Biochemist: The target is a bacterial GIY-YIG domain-containing protein: MHYVYILLNEAKTRTYTGVSDDIEKRLKEHNEGKVKSSRHYRPYRVIYTEEFQTLSEARQKERFYKSTTGRRRLKEILAGSILPTDKILI

The starting binder is a nanobody, numbered sequentially along its chain: EVQLVESGGGVVQPGGSLRLSCAASGFNVRLFVMSWVRQAPGKGPEWVSAILPIEGITYYADSVKGRFTISRDNSKNTLYLQMNSLRPEDTALYYCAKDLLPNTGQPIKISSQGTLVTVSS

In silico complex, binder last:
């Protein structure tokens, strides 16, 4: 299984979006300072996860959450006012 | 190996209460979006509630708002659904799910046995 995960730092000033097959291990790596891009803003906690069957699907959703539109959706999720959902029905 | 085991269902009169439990193994519930789904006789699955990994963020279907409360106990790796003011239309098989939110375009996938709630006089 492949996961998109979103972290929020304790200060609530930074988010980190990534893909992993082991969220618990990856969170530990972030908080131990092993990830250069996130090191300065530690510590982090997981605030959102989404499971995918393929890496390609996970990478596509990672790109969405890193976009301006995706970041706006994340703020709405964190405020509890809207679900992190795709309006396109399949 | 991910496993979800629901319990706490039963027969209750209208207006009654039940608390459902979902014991999780193979992952930590604190790290994932967790949800409850129900399936009434002769109907498709219906999303009921979700809780995010960040504290205090929960979602409810309009049909259960104000009556149901989702929670989790991270030390027991267990998800809960407190159901109050139960109605006959709440009668269903209830399942917990990992990483499921409504309107994601993904089908609701049930991978557990569920627990039966029957609300009848």
């Amino acid at each position: 299984m492949h996961y998109v995960y979103i972290l929020l730092n304790e200060a609530k000033t930074r988010t980190y979006t990534g893909v992993s097959d082991d969220i618990e291990k990856r969170l530990k790596e972030h908080n131990e300072g092993k990830v250069k891009s996130s090191r300065h803003y530690r510590p982090y906690r997981v605030i959102y996860t989404e499971e995918f069957q393929t890496l390609s699907e996970a990478r596509q959703k990672e790109r969405f959450y890193k976009s301006t539109t995706g970041r706006r959706r994340l703020k709405e999720i964190l405020a509890g006012s809207i679900l992190p959902t795709d309006k396109i029905l399949i | 190996e991910v496993q979800l085991v629901e319990s706490g269902g039963g027969v209750v009169q209208p207006g009654g209460s039940l608390r459902l439990s979902c014991a999780a193994s193979g992952f930590n519930v604190r790290l994932f979006v967790m949800s409850w789904v129900r399936q009434a006789p002769g109907k498709g699955p219906e999303w009921v509630s979700a809780i995010l990994p960040i504290e205090g963020i929960t979602y409810y279907a309009d049909s259960v708002k104000g009556r149901f409360t989702i929670s989790r106990d991270n030390s027991k790796n267990t998800l809960y659904l407190q159901m109050n003011s139960l109605r006959p239309e709440d009668t269903a098989l209830y399942y917990c799910a990992k990483d499921l939110l409504p309107n994601t375009g993904q089908p609701i996938k049930i991978s557990s046995q569920g627990t039966l709630v029957t609300v009848s006089s």

Structural biologist: Every structure and binding outcome here is a computed prediction rather than a measurement.

Biochemist: In the first trial, does the binder with L100->G/N103->R outperform the starting design?

Structural biologist: It is predicted to, by a wide margin, and it becomes the working design. Binder N103 only grazes the target's T85–K87 loop, whereas R103 forms a salt bridge with target E50. Binder position 100 has no steady contact either way. The charge pair plausibly helps, but glycine may also let the binder's loop settle differently, so neither replacement gets sole credit.

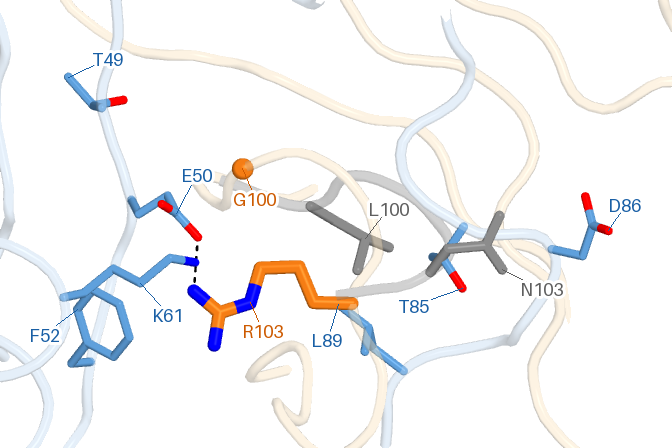
L100->G/N103->R near target E50, T85 and D86, with old side chains gray, new ones orange and target residues blue. Each close-up shows one of several predicted models, with close polar atoms joined by dashes; a bond that most other predictions lack is treated as absent in the text.

Biochemist: After I54->F/Q106->N, does the binder bind more or less avidly?

Structural biologist: Much less avidly, the prediction says. The pose shifts, and binder position 54 trades target I47 for I23, E24 and V46. The shorter N106 loses glutamine's contact with target F52, and binder V33 loses its backbone hydrogen bond to target T49.

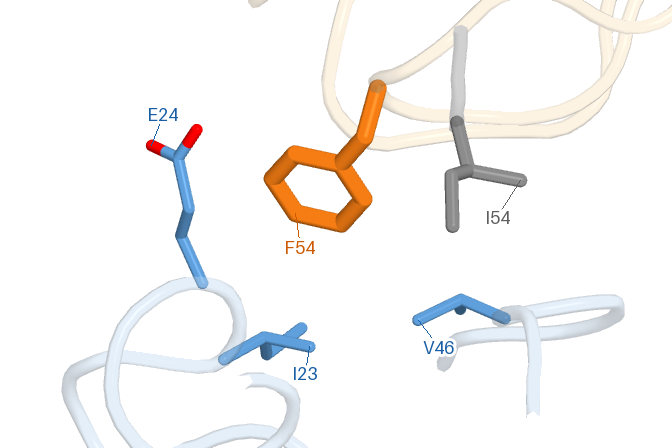
I54->F near target I23, E24 and V46, with the old binder laid onto the new pose.

Biochemist: Is P53->M/Q106->R bad news for binding?

Structural biologist: Yes, very bad news, as modelled. Binder R106 keeps target F52 and adds a salt bridge to E50, but M53 gives up proline's packing against target V46, I47 and Y48. The new charge pair apparently cannot make up for that fit along the strand.

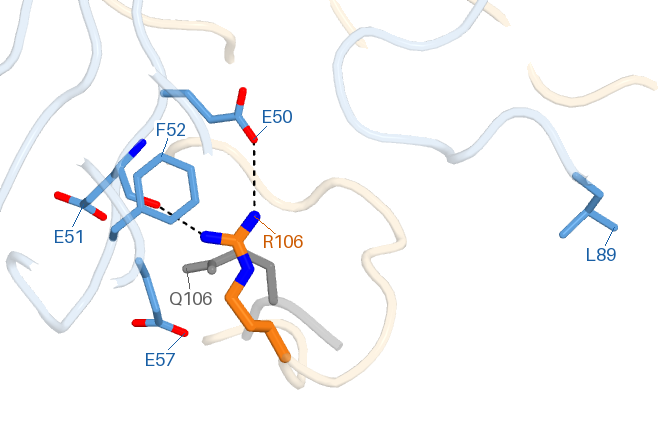
Q106->R near target E50, E51 and F52.

Biochemist: How do you rate F32->Y/V33->L?

Structural biologist: Most likely very harmful to predicted binding. Binder F32 rests against target Y3, I23 and T49, while tyrosine instead hydrogen-bonds to E51 in a shifted pose. L33 loses valine's hold on target Y48 and T49, including the backbone hydrogen bond.

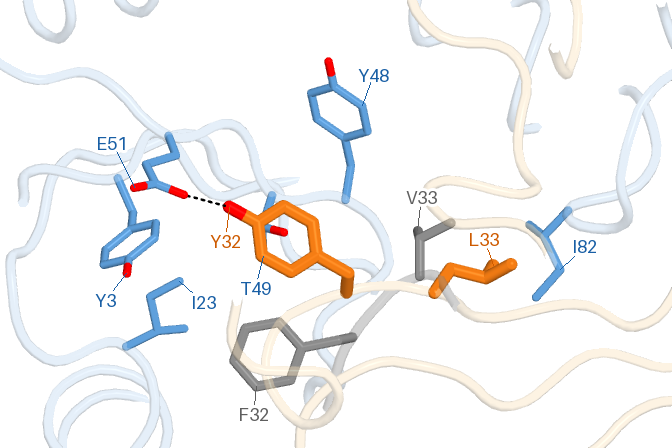
F32->Y/V33->L near target Y3, I23, Y48, T49 and E51.

Biochemist: Would binding be better or worse after F32->E/L52->I?

Structural biologist: Far worse, by prediction. No reliable pose emerges, so the new contacts are unknown. Binder F32 normally meets target Y3 and I23, and L52 meets target Y48. Placing a carboxylate in the ring's largely nonpolar setting is one plausible cost.

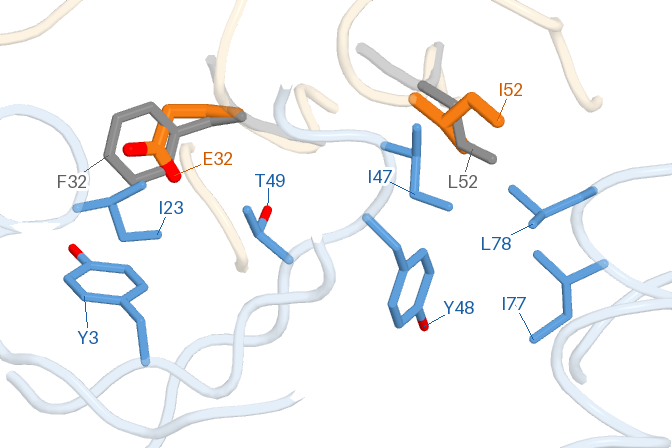
F32->E/L52->I laid onto the earlier pose, near target Y3, I23 and Y48.

Biochemist: Does V33->F/L52->D/I54->F/I57->D make a weaker binder?

Structural biologist: Yes, a much weaker one is predicted, with no dependable placement. The original side chains cover target I47, Y48, T49 and L78. I suspect the aspartates are costly to bury there and the rings hard to accommodate.

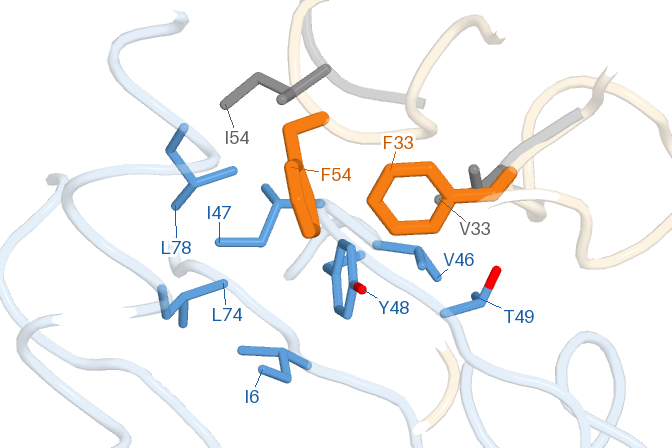
V33->F/I54->F laid onto the earlier pose, near target I47, Y48 and T49.

Biochemist: Does N28->K/V33->T/L101->F/T104->L outperform the working design?

Structural biologist: Yes, it is predicted to bind better, and all four replacements are carried forward. Binder K28 turns a hydrogen bond with target E24 into a salt bridge. T33, shaped like valine but bearing a hydroxyl, keeps the backbone bond to target T49 and adds further hydrogen bonding there. F101 moves from target Y48 and I77 to L83 and P84, and L104 reaches target L89 where threonine only brushed T85. As the pose shifts, binder I54 also pairs its backbone with target I47. Any of these could contribute.

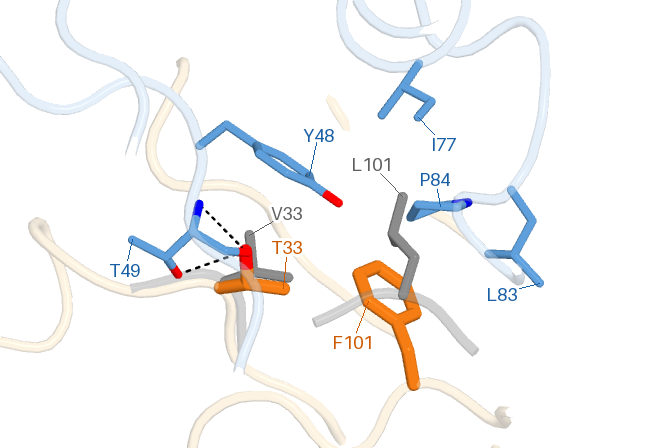
V33->T/L101->F near target Y48, T49, L83 and P84.

Biochemist: Is binding more or less avid after K28->R/F32->Y/P53->N/Y59->F?

Structural biologist: Far less avid, as computed, and the pose is too uncertain to read. Phenylalanine lacks the hydroxyl with which binder Y59 presumably bonds to the backbone of target I77 and I82. The packing by binder F32 and P53 is also at risk.

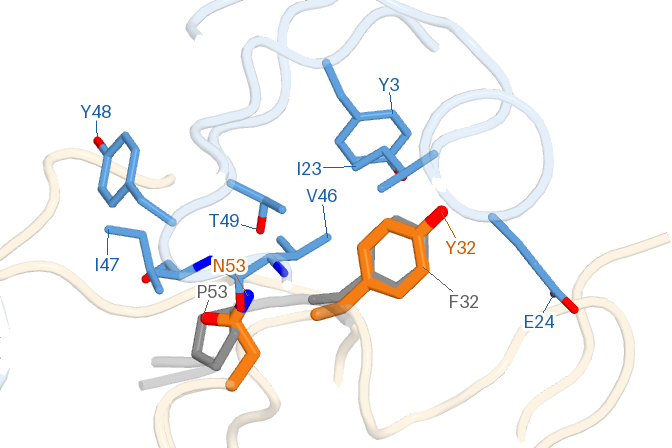
F32->Y/P53->N near target Y3, I23 and V46–Y48.

Biochemist: Is T33->N/I57->Y/L104->Y/Q106->F bad news?

Structural biologist: Yes, predicted binding falls sharply. Binder N33 preserves the hydrogen bonding to target T49, and position 106 remains marginal. However, Y57 keeps target L78 while losing A79, and Y104 lets go of target L89. These aromatic rings may fit less well than the aliphatic side chains they replace.

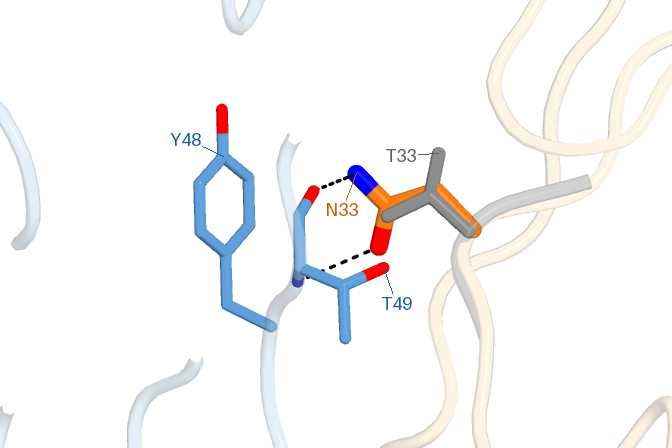
T33->N beside target Y48 and T49.

Biochemist: Rate L52->A/Y59->A/P102->Y/L104->G.

Structural biologist: Very harmful in the prediction, with a different pose. Trimming binder L52 and L104 removes their contacts with target Y48 and L89, and A59 merely brushes target I82, in the loop that tyrosine gripped. Binder Y102, like the proline before it, makes only glancing contact, so little seems to offset the lost surface.

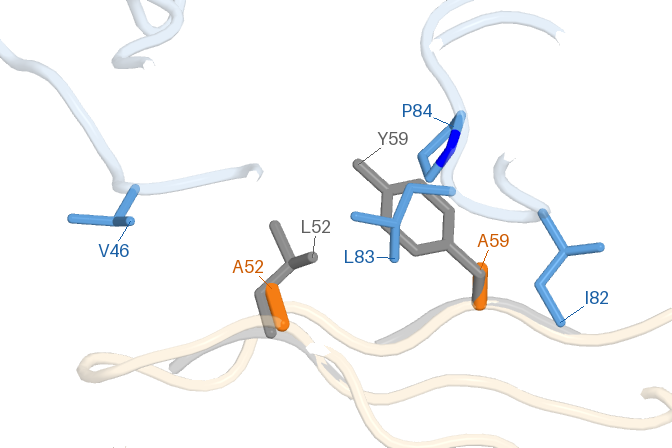
L52->A/Y59->A near target V46 and I82–P84, with the old binder laid onto the new pose.

Biochemist: Would it bind better or worse with I57->N/L104->F?

Structural biologist: Much worse, the modelling suggests. Binder N57 exchanges packing against target L78 and A79 for a hydrogen bond to the L78 backbone, and F104 fails to hold target L89. A hydrogen bond that water could also supply may be a poor trade for nonpolar contact.

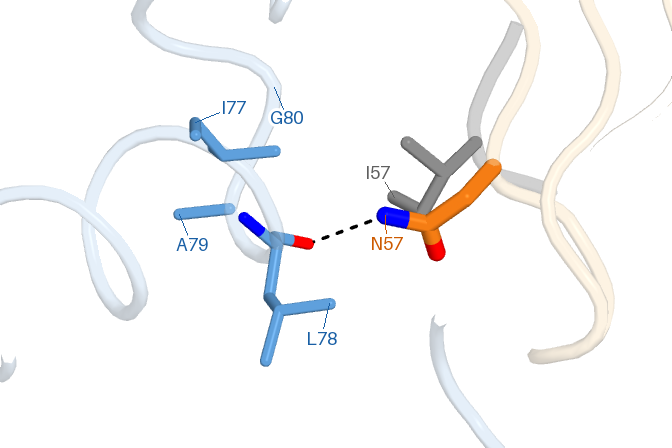
I57->N near target I77, L78, A79 and G80.

Biochemist: Does F32->L/I54->T/I57->N/L104->I weaken the binder?

Structural biologist: Yes, it is expected to be weaker. Binder L32 still meets target Y3 and I23, but T54 loses the backbone pairing with target I47 while staying against it. N57 again swaps packing for a hydrogen bond, and I104 moves from target L89 to K87. A new salt bridge from binder K98 to target E51 evidently does not compensate.

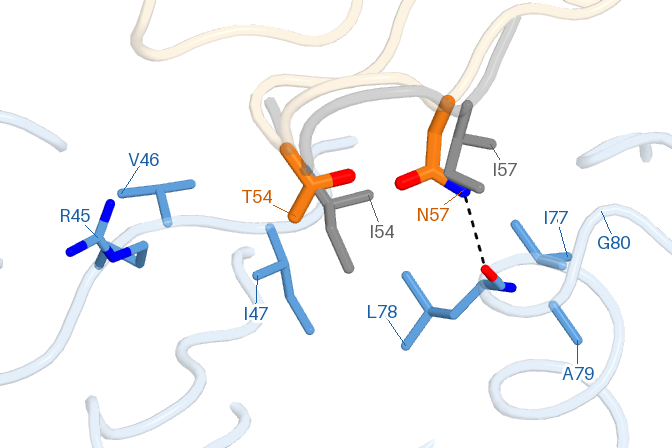
I54->T/I57->N near target I47, L78 and A79.

Biochemist: Does I54->H/D99->A/F101->Y/P102->S outperform the working design?

Structural biologist: No, it is predicted to underperform badly. Binder H54 leaves target I47 for R45 as the pose shifts. A99 removes a negative charge close to target E51, but also aspartate's hydrogen bond to that residue's backbone. Y101 retains target L83 and P84, and S102 stays peripheral, so the lost backbone bonds are my likelier suspects.

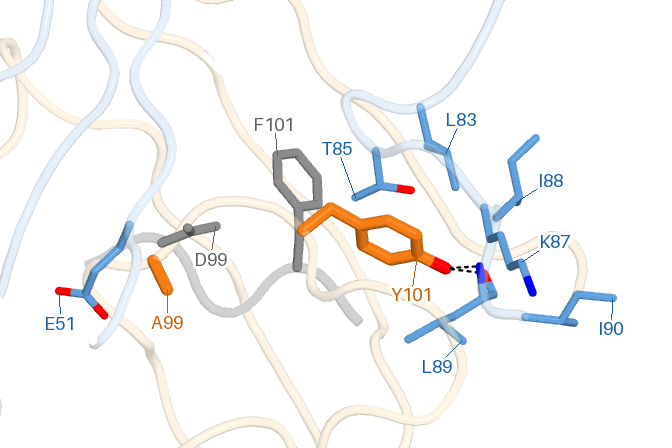
D99->A/F101->Y near target E51, L83 and T85.

Biochemist: After L31->W/P53->L, does it bind more or less avidly?

Structural biologist: Far less avidly, by prediction. Binder W31 adds target I23 and L27 to leucine's E24 and V46, and L53 still covers target V46–Y48. Yet the pose shifts, and binder T33 loses its backbone hydrogen bonding with target T49. The extra bulk may push the binder out of register.

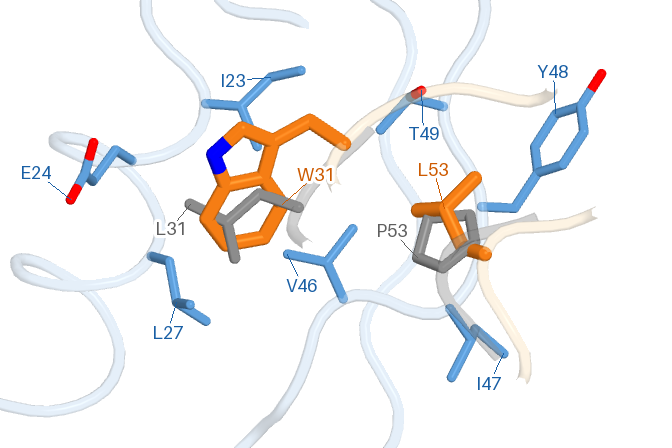
L31->W/P53->L near target I23, E24, L27 and V46–T49.

Biochemist: Is K28->S/I57->N bad news for binding?

Structural biologist: Yes, computed binding is worse. Binder S28 scarcely reaches target E24, so the salt bridge goes, and N57 again bonds to the target's L78 backbone in place of packing against L78 and A79. Either loss could matter.

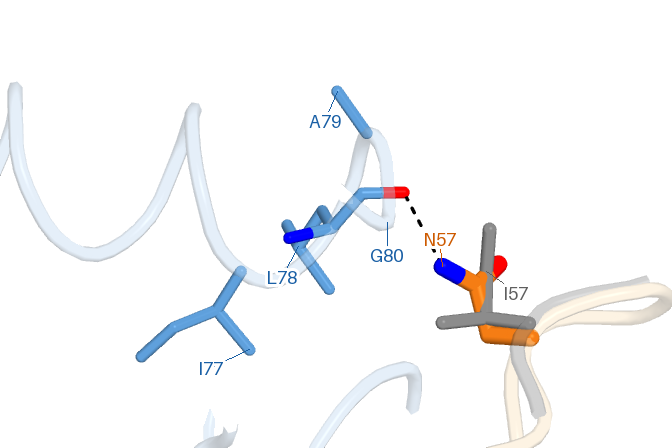
I57->N beside target L78 and A79.

Biochemist: How do you rate P53->K/I54->H/D99->R/F101->W?

Structural biologist: Very harmful, going by the prediction, and there is no trustworthy pose from which to read new contacts. In the working design, binder P53 and I54 lie along target V46–Y48, D99 bonds to the backbone of target E51, and F101 covers target L83 and P84. Arginine might suit the charge of target E51, but lysine and histidine probably fit the largely nonpolar strand poorly, and tryptophan may crowd the loop.

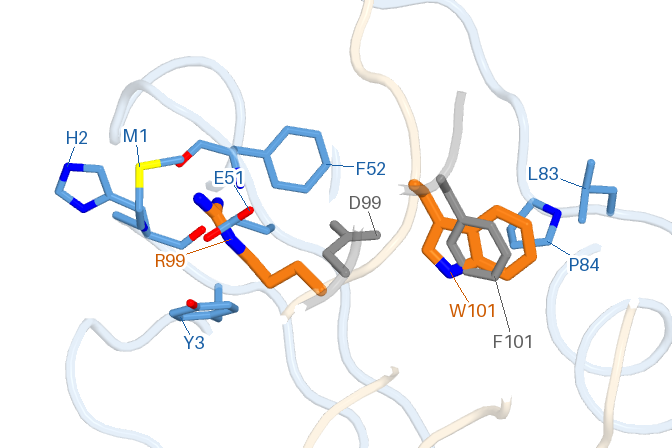
D99->R/F101->W laid onto the earlier pose, near target Y3, E51, L83 and P84.

Biochemist: Would the binder do better or worse after K28->H/K109->V?

Structural biologist: Far worse, as modelled. Binder H28 still touches target E24, with a hydrogen bond replacing the salt bridge, and V109 loses only a faint contact with target M1. Elsewhere, the backbone bond from binder I54 to target I47 goes, as does some packing. The local changes don't fully explain so large a drop.

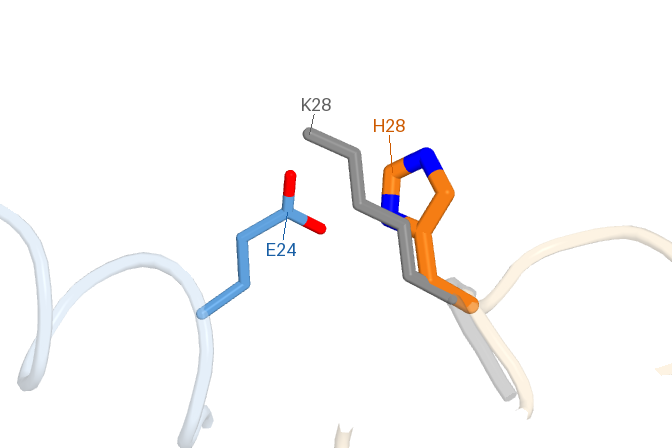
K28->H beside target E24.

Biochemist: Which design is best overall?

Structural biologist: The working design from the seventh trial, which carries N28->K/V33->T/L100->G/L101->F/N103->R/T104->L. It is predicted to bind far better than the starting design, and its interface is modelled with confidence. Its sequence is: EVQLVESGGGVVQPGGSLRLSCAASGFKVRLFTMSWVRQAPGKGPEWVSAILPIEGITYYADSVKGRFTISRDNSKNTLYLQMNSLRPEDTALYYCAKDGFPRLGQPIKISSQGTLVTVSS

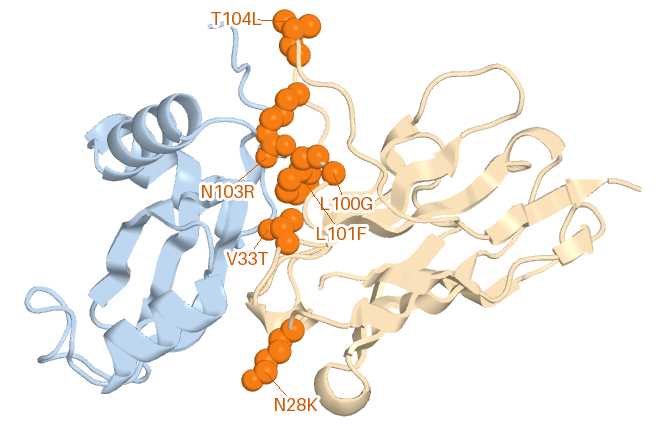
The whole final complex, with the target pale blue, the binder pale orange and the side chains that differ from the start as orange spheres.

Biochemist: So what does this target want from a binder?

Structural biologist: The predictions favor a close fit along the target's V46–T49 strand. Binder L52, P53 and I54 supply nonpolar packing, I54 also pairs its backbone with target I47, and the small, hydroxyl-bearing T33 hydrogen-bonds to target T49. Beside them, the nonpolar binder L31 and F32 cover target V46, Y3 and I23.

Toward the target's C-terminus, they favor aliphatic side chains at binder 57, against target L78 and A79, and at binder 104, against target L89. The rings of binder Y59 and F101 lie on target L83 and P84, with Y59 also bonding to the nearby target backbone. Around this core, the positive binder K28 and R103 pair with target E24 and E50, while binder D99 bonds to the backbone of target E51 despite their like charges.

The predictions go against designs that add bulk at binder 31, 33, 53 or 54, put polar or charged groups at 32, 52, 53, 54 or 57, place rings at 57 or 104, or give up K28 or Y59. A new salt bridge or hydrogen bond does not appear to repay lost packing or backbone pairing. Every trial changes several residues at once, so each of these single-position preferences remains an inference.